Sequence Variants of a Minibinder against Helicobacter MobC

The target is MobC, a plasmid mobilization relaxosome protein from Helicobacter; the sequence used here may be only one domain of it. Proteins of this family assist the relaxase that prepares plasmid DNA for transfer between cells.

Target sequence: MMKWVKRKLCYLSLDEYAKLKQSAQQNFRGSVAKELKFHALNFIYKVKIPDTQETQSLNETRAELHKIGSNINQIAKAYNTQLKPNVDDKLLTTLHNLREKIDELSLAISTLLSNKRRLV

The binder is a minibinder of 68 residues, whose contacts with the target come from its first two helices.

Starting design: DPETPPERHRRFLRAMPRIAERMERAPSPDELRELAEKLAALVGVFLAASAGGLSEAESSEIVRRLLR

Modelled complex:
């Protein structure tokens, strides 16, 4: 992809254009061309690009995941430090698996958020 | 849909801290493990929905069943 673009014309009704323009104000400073490119590239590459509201919610979710991950580490440390008589290997494995899933989700959220930067 | 922006995130943000708080107060290793498994399942559902493998309705239903 070292080069090039093609320019194509398409026709929209006044209502279709107005709706597209309104959508573009939330994400692309009113640029209809960027709005169309955003949706076309999402279709072509099968990449989910978050909108502005989704981006805010994803950031909040990631912050909560960090807090939960810290709490899980503290719980695991308490069990290891106290040497409780009935420490169950299944429990420690379960806590480890939970931490891994939290990390996986946090990474997936970061990837989704980074996809928006590719379209700008 | 205007009533649920974004529905799965709201359910997720409400449910995860409650389960995590219960884990801190779990009376036994067996209850702690059970709560941890439930939280892992919830995170897994959200992960699948974020990758586009589940609709908003599908993910909301699965979350509701997990919290039952």
């Amino acid at each position: 992809m070292m080069k090039w673009v093609k320019r194509k014309l398409c026709y929209l009704s006044l209502d279709e254009y107005a709706k597209l323009k309104q959508s573009a104000q939330q994400n692309f400073r009113g640029s209809v061309a960027k709005e169309l490119k955003f949706h076309a590239l999402n279709f072509i590459y099968k990449v989910k690009i978050p909108d502005t509201q989704e981006t805010q919610s994803l950031n909040e979710t990631r912050a909560e995941l960090h807090k939960i991950g810290s709490n899980i580490n503290q719980i695991a440390k308490a069990y290891n430090t106290q040497l409780k008589p009935n420490v169950d290997d299944k429990l420690l494995t379960t806590l480890h698996n939970l931490r891994e899933k939290i990390d996986e989700l946090s990474l997936a959220i970061s990837t989704l958020l980074s996809n928006k930067r590719r379209l700008v | 849909d205007p009533e649920t922006p974004p529905e799965r995130h709201r359910r997720f943000l409400r449910a995860m801290p409650r389960i995590a708080e219960r884990m801190e107060r779990a009376p036994s290793p067996d209850e702690l493990r059970e709560l941890a498994e439930k939280l892992a399942a919830l995170v897994g559902v959200f992960l699948a929905a974020s990758a586009g493998g589940l609709s908003e309705a599908e993910s909301s239903e699965i979350v509701r069943r997990l919290l039952r």

The site lies mainly on two helical stretches of the target, one running from about Gln53 to Tyr79 and the other from about Lys90 to Leu112, with Lys48 in a nearby loop. Its middle is greasy, lined by residues such as Leu65, Ile68, Leu98 and Leu105. Charged residues surround this core, among them Glu54, Glu60 and Glu64 on the first stretch and Lys90, Lys101 and Glu104 on the second.

In the starting design, helix 1 of the binder lays Phe12, Leu13, Met16 and Ala20 along the first stretch, while Arg8 forms a salt bridge with target Glu54. Helix 2 places Leu32, Leu39, Val43, Phe46 and Leu47 mostly against the second stretch. The structures and the verdicts on binding are all computed; none has been measured.

Each variant is compared with the working design, which is the best design so far. Mutations are carried forward only when the variant is predicted to improve on it.

1. The first variant carries the mutation alanine 40 to arginine, in helix 2 of the binder. It is predicted to be neutral, and the working design keeps Ala40. The original alanine only just reaches target Leu98 and Lys101, whereas Arg40 lies against both and also against Asn97. The wider contact brings no predicted gain, perhaps because arginine and Lys101 are both positively charged.

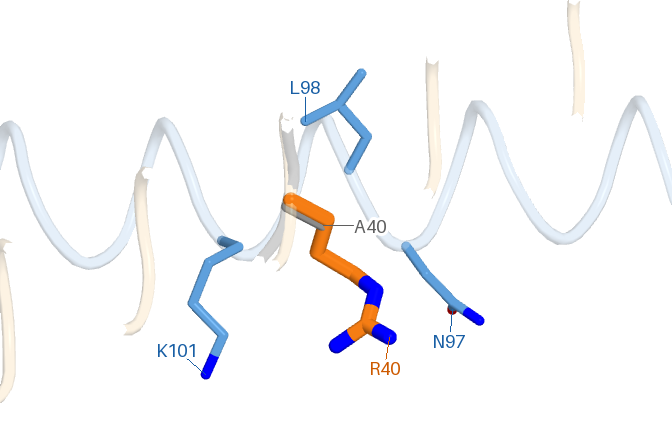
Alanine 40 to arginine, with the old side chain in gray, the new one in orange and target residues Asn97, Leu98 and Lys101 in blue. Here and below, any dashes link polar atoms that lie close in one sampled model; the text follows the consensus of the predictions, so the two can differ.

2. The next variant combines methionine 16 to histidine in helix 1 with phenylalanine 46 to methionine in helix 2. The pair is predicted to be strongly deleterious. In the working design, Met16 sits against target Leu65 and Ile68, and Phe46 covers Thr61, Leu105 and Ile109. With both replaced, the model finds no placement it can trust. Histidine is more polar than methionine and may suit the greasy patch less well, but the two mutations are not separated, so neither can be blamed alone.

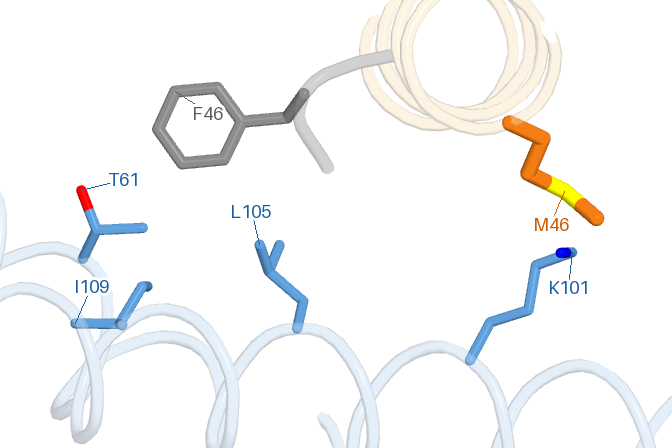
Phenylalanine 46 to methionine, laid onto the earlier design's pose, near target residues Thr61, Lys101, Leu105 and Ile109.

3. Two neighbours in helix 2 change together here: phenylalanine 46 to asparagine and leucine 47 to arginine. Computed binding goes down sharply. Before the change, Phe46 rests on target Thr61, Leu105 and Ile109, and Leu47 on Glu104 and Leu105. The variant has no reliable predicted placement. Two greasy side chains give way to a polar one and a charged one, a poor match for Leu105 and Ile109, although the share of each mutation remains unknown.

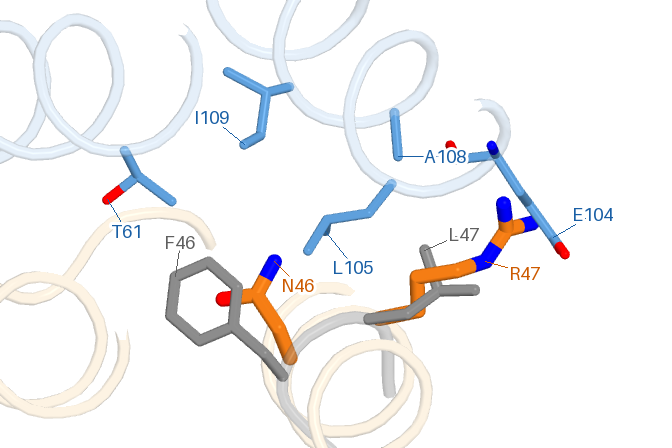
Phenylalanine 46 to asparagine and leucine 47 to arginine, laid onto the earlier design's pose, near target residues Thr61, Glu104, Leu105, Ala108 and Ile109.

4. Glutamate 24 to aspartate is a conservative mutation near the end of helix 1. It is predicted to be harmless, with no gain to carry forward. Glu24 forms a hydrogen bond with target Asn71, and Asp24 forms one as well. Aspartate is shorter but has the same charge and the same kind of polar group, which probably explains why little changes.

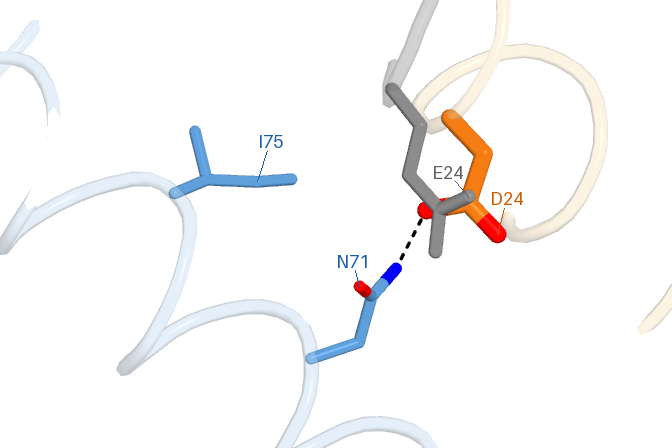
Glutamate 24 to aspartate, near target residues Asn71 and Ile75.

5. Arginine 33 to tyrosine alters a position early in helix 2. The mutation is predicted to destabilize the complex severely. Arg33 lies along target Lys90, Leu91 and Thr94 in the working design; with tyrosine there, no trustworthy placement is found. A plausible reason is that this spot accommodates a long, flexible side chain more easily than a bulky aromatic ring.

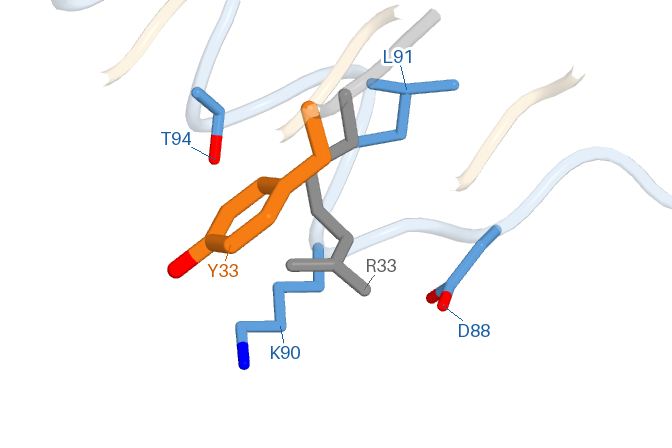
Arginine 33 to tyrosine, near target residues Asp88, Lys90, Leu91 and Thr94.

6. Alanine 40 is mutated again, this time to glycine. The change is predicted to be neutral, so alanine stays. Both residues come only marginally close to target Leu98 and Lys101. Removing a single methyl group from a side chain that does so little at the interface leaves little to lose.

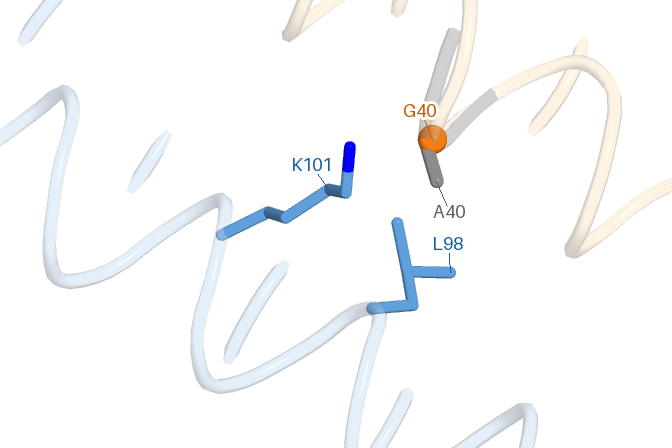
Alanine 40 to glycine, near target residues Leu98 and Lys101.

7. This variant joins histidine 9 to aspartate in helix 1 with serine 50 to leucine in helix 2. The pair is predicted to be beneficial, and both mutations enter the working design. His9 rests on target Ser57 and Leu58; Asp9 instead forms a hydrogen bond with Ser57, despite lying near the like-charged Glu54. Ser50 has no steady partner on the target, while Leu50 reaches Leu112. A greasy side chain meeting another is a likely source of benefit, but the gain belongs to the pair and cannot be divided between them.

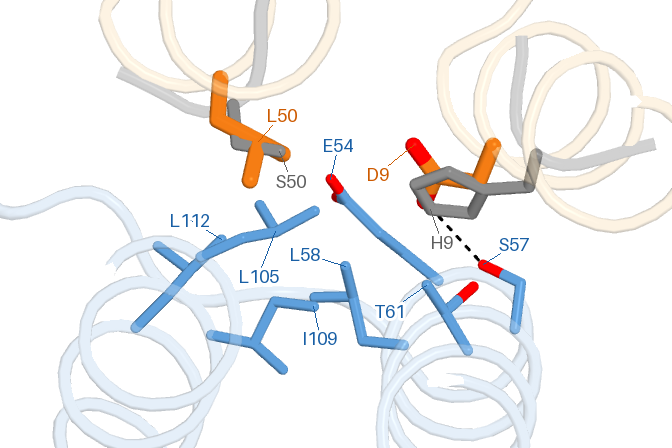
Histidine 9 to aspartate and serine 50 to leucine, near target residues Glu54, Ser57, Leu58, Thr61, Leu105, Ile109 and Leu112.

8. Starting from the updated working design, aspartate 9 is mutated to arginine. The variant is predicted to bind more weakly. By charge alone this is surprising, since Arg9 exchanges an unfavourable closeness to target Glu54 for a salt bridge with it. However, Arg9 also comes near the positive Lys48 and gives up the hydrogen bond with Ser57. Nearby, the binder's Pro5, Pro6 and Leu13 lose contacts with Glu54, Gln53 and Glu60 respectively. The lost hydrogen bond may outweigh the new salt bridge.

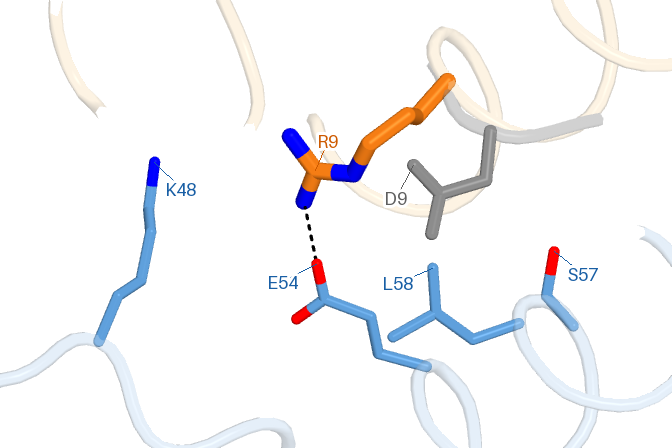
Aspartate 9 to arginine, near target residues Lys48, Glu54, Ser57 and Leu58.

9. Aspartate 9 to arginine returns, now accompanied by leucine 13 to phenylalanine. Together they are predicted to be harmful, and neither is kept. Arg9 again has its salt bridge with target Glu54 but no hydrogen bond with Ser57. Leu13 touches Glu60, Thr61 and Glu64, whereas Phe13 turns up against Ser57 instead. Leu50 gains Ala108, but Pro5, Pro6 and Phe46 each lose a contact. Arginine 9 is already harmful by itself, so the variant does not show whether phenylalanine 13 adds to the damage.

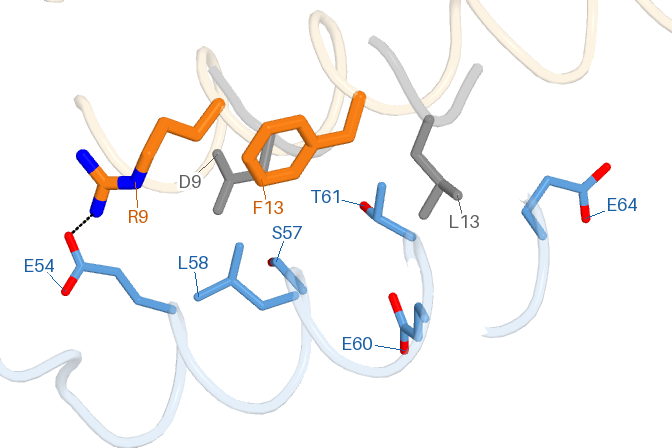
Aspartate 9 to arginine and leucine 13 to phenylalanine, near target residues Glu54, Ser57, Leu58, Glu60, Thr61 and Glu64.

10. Leucine 47 to alanine trims a side chain in helix 2. Computed binding is essentially unchanged, and leucine remains in place. Leu47 lies against target Glu104 and Leu105; the smaller Ala47 retains only a marginal approach to Leu105. Binder Ala40 meanwhile picks up a contact with Lys101, which may make up for part of the loss.

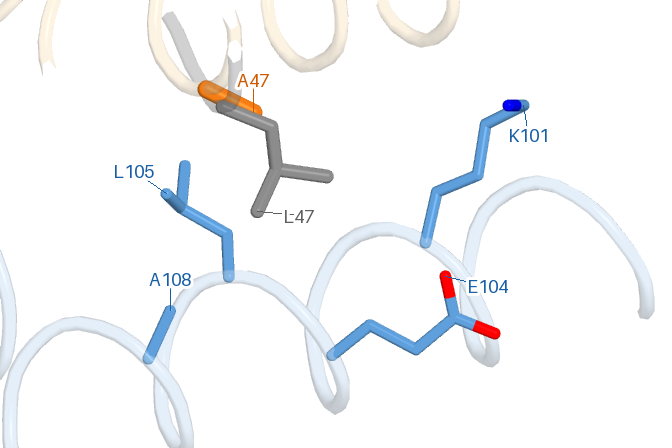
Leucine 47 to alanine, near target residues Lys101, Glu104, Leu105 and Ala108.

11. Here proline 29 becomes leucine at the start of helix 2, and leucine 50 becomes threonine further along it. The combination is predicted to be strongly harmful. Pro29 comes only slightly near target Tyr79 and Leu91, and Leu50 rests on Leu112. The variant has no dependable placement. Threonine is more polar than leucine and suits Leu112 less well, yet the starting design manages with a polar serine at position 50. The listed contacts therefore do not explain so large a drop, and the two mutations are not tested apart.

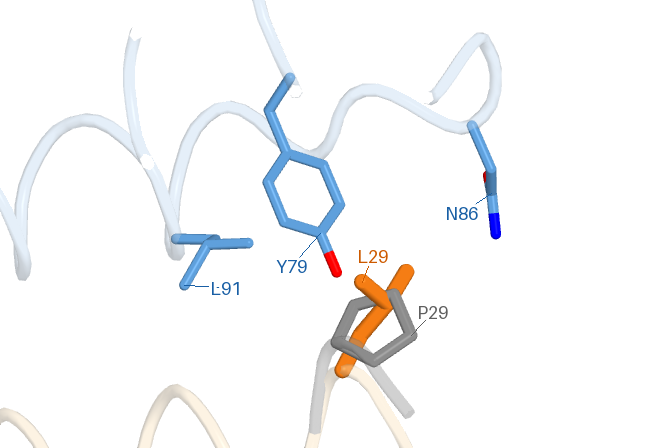
Proline 29 to leucine, laid onto the earlier design's pose, near target residues Tyr79, Asn86 and Leu91.

12. Glutamate 24 to aspartate is tried once more, now in the updated working design. It is again predicted to be neutral and is not carried forward. The hydrogen bond with target Asn71 is present before and after. The shared negative charge and polarity of the two residues probably account for the result in this background too.

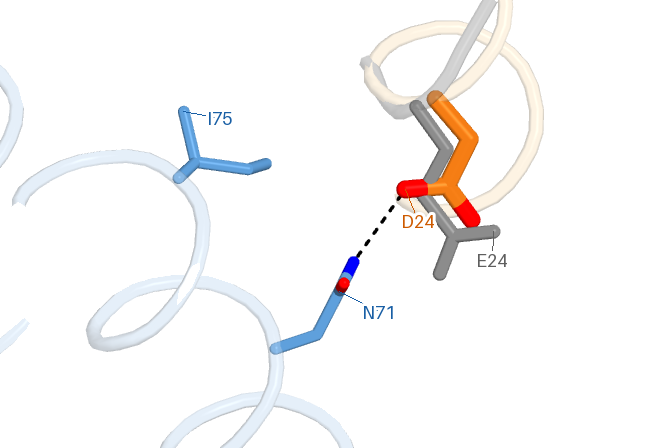
Glutamate 24 to aspartate in the updated design, near target residues Asn71 and Ile75.

13. Two helix 2 mutations are paired in this variant: arginine 33 to isoleucine and glutamate 37 to serine. Together they are predicted to be harmless, with no improvement to keep. In the current working design, Arg33 has a salt bridge with target Asp88 and lies on Lys90, Leu91 and Thr94. Ile33 keeps only Lys90 and Leu91. Residue 37 comes just within reach of Thr94 in either form. Isoleucine's greasy contact with Leu91 may compensate for the missing salt bridge, though an effect hidden by the second mutation cannot be excluded.

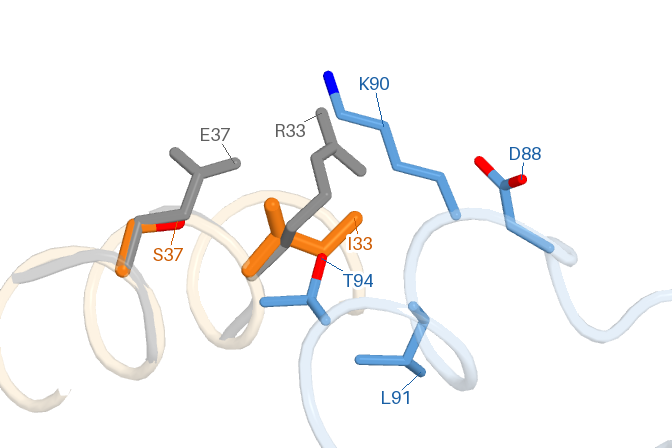
Arginine 33 to isoleucine and glutamate 37 to serine, near target residues Asp88, Lys90, Leu91 and Thr94.

14. Leucine 47 to phenylalanine enlarges the side chain that was trimmed earlier. The mutation is predicted to be neutral, and leucine stays. Phe47 still covers target Leu105 and exchanges Glu104 for Ala108, while binder Ala40 gains Lys101. One greasy side chain replaces another, which fits the lack of any clear change.

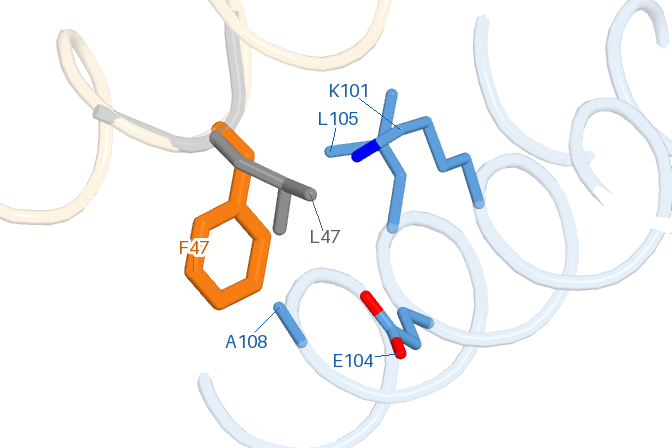
Leucine 47 to phenylalanine, near target residues Lys101, Glu104, Leu105 and Ala108.

15. This variant couples aspartate 9 to valine with arginine 33 to tyrosine. It is predicted to destabilize the complex, and the working design is unaltered. Val9 still touches target Ser57 but cannot offer a side-chain hydrogen bond. Tyr33 keeps Lys90 and Thr94, losing both Leu91 and the salt bridge with Asp88, and binder Pro6 loses Gln53. Tyrosine 33 is harmful alone in the starting design, so it may contribute here, but the pair does not settle how much.

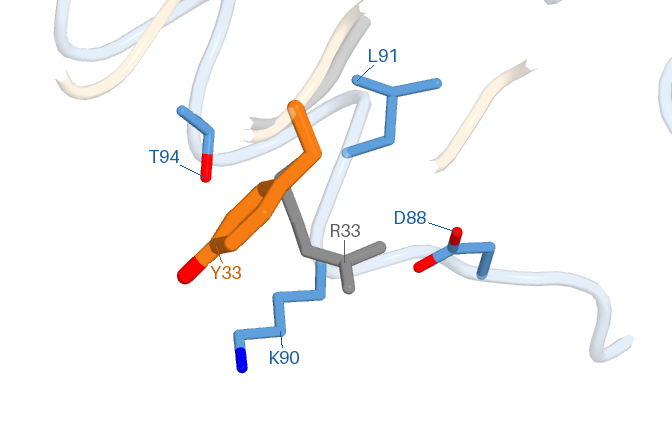
Arginine 33 to tyrosine in the updated design, near target residues Asp88, Lys90, Leu91 and Thr94.

16. Proline 6 to alanine is a single mutation near the beginning of helix 1. It is predicted to be helpful, and alanine 6 joins aspartate 9 and leucine 50 in the working design. The contacts give no explanation, because Pro6 and Ala6 both rest on target Gln53 and Glu54. The benefit may lie in the helix itself, since alanine generally suits a helix better than proline does.

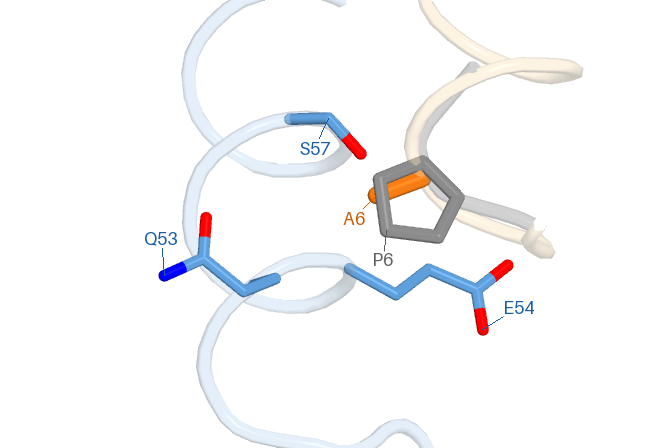
Proline 6 to alanine, near target residues Gln53, Glu54 and Ser57.

17. Alanine 40 to arginine comes back, together with alanine 41 to glycine. The double variant is predicted to be severely deleterious. Ala40 lies on target Leu98, while Ala41 has no steady contact, and the altered binder has no reliable placement. Arginine 40 alone is harmless in the starting design, which draws suspicion to glycine 41 or to the combination. Glycine tends to loosen helices, but the contacts cannot confirm that cause.

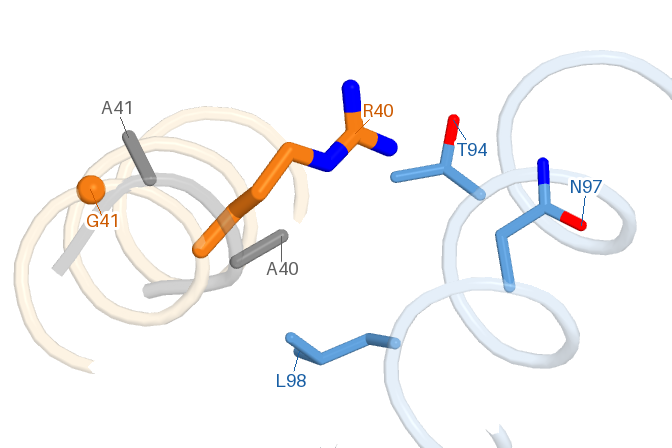
Alanine 40 to arginine and alanine 41 to glycine, near target residues Thr94, Asn97 and Leu98.

18. Leucine 42 to isoleucine is combined with leucine 47 to arginine. Computed binding goes down greatly, and both leucines are retained. Leu42 has no steady contact with the target, whereas Leu47 rests on Glu104 and Leu105; the variant again has no trustworthy placement. Placing a positive charge against the greasy Leu105 is a possible cause, but the effect of isoleucine 42 is not isolated.

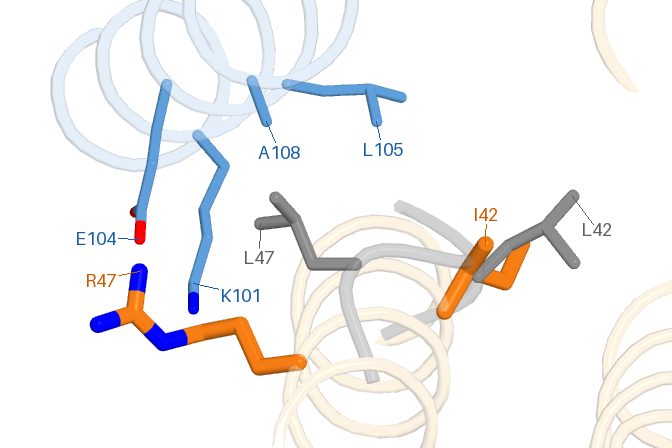
Leucine 42 to isoleucine and leucine 47 to arginine, laid onto the earlier design's pose, near target residues Lys101, Glu104, Leu105 and Ala108.

The best design overall is the one reached with proline 6 to alanine. It differs from the start by that mutation, histidine 9 to aspartate and serine 50 to leucine, and it is predicted to bind far more tightly than the starting design.

Final design: DPETPAERDRRFLRAMPRIAERMERAPSPDELRELAEKLAALVGVFLAALAGGLSEAESSEIVRRLLR

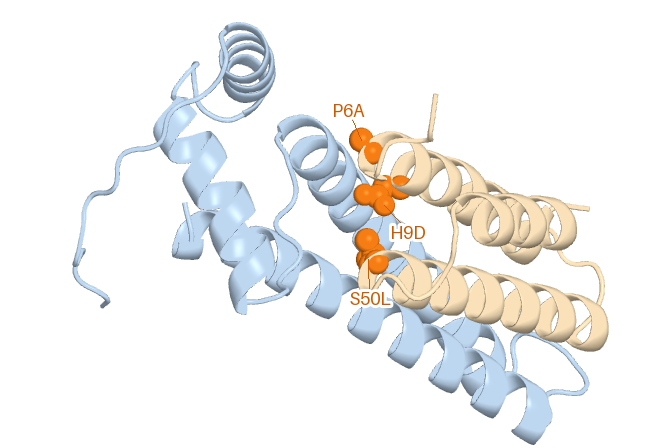
The whole final complex, with the target in pale blue, the binder in pale orange and the side chains that differ from the start as orange spheres.

What this target wants from a binder, as far as the predictions show, is a greasy seam between two helices with well-chosen polar contacts around it. In the final model, Leu13, Met16, Ala20 and Met23 of helix 1 and Leu32, Leu39, Val43, Phe46, Leu47 and Leu50 of helix 2 form most of that seam. The predictions favor keeping positions 16 and 46 as they are, although their replacements fail only in pairs. Position 47 accepts leucine, alanine or phenylalanine, while arginine appears only in failing pairs and is best avoided. Leucine at position 50 gives target Leu112 a greasy partner, but its own contribution is unproven.

Around the seam, polar groups need the right partner rather than simply the opposite charge. Arg8 and Arg10 form salt bridges with target Glu54 and Glu60. At position 9, aspartate with its hydrogen bond to Ser57 is favored over arginine, even though arginine pairs with Glu54. At position 24, either acidic residue can hold Asn71. Position 33 favors arginine and seems to tolerate isoleucine, but tyrosine is predicted to be harmful there.

Some positions matter in ways the contacts do not reveal. Alanine is favored over proline at position 6 although both touch the same target residues. Position 40 tolerates alanine, glycine or arginine in the starting design, but arginine 40 with glycine 41 is strongly disfavored. Changes at proline 29 and alanine 41 also call for caution, since each appears in a failing pair despite little or no contact with the target. Testing such mutations one at a time would show which of them the interface cannot bear.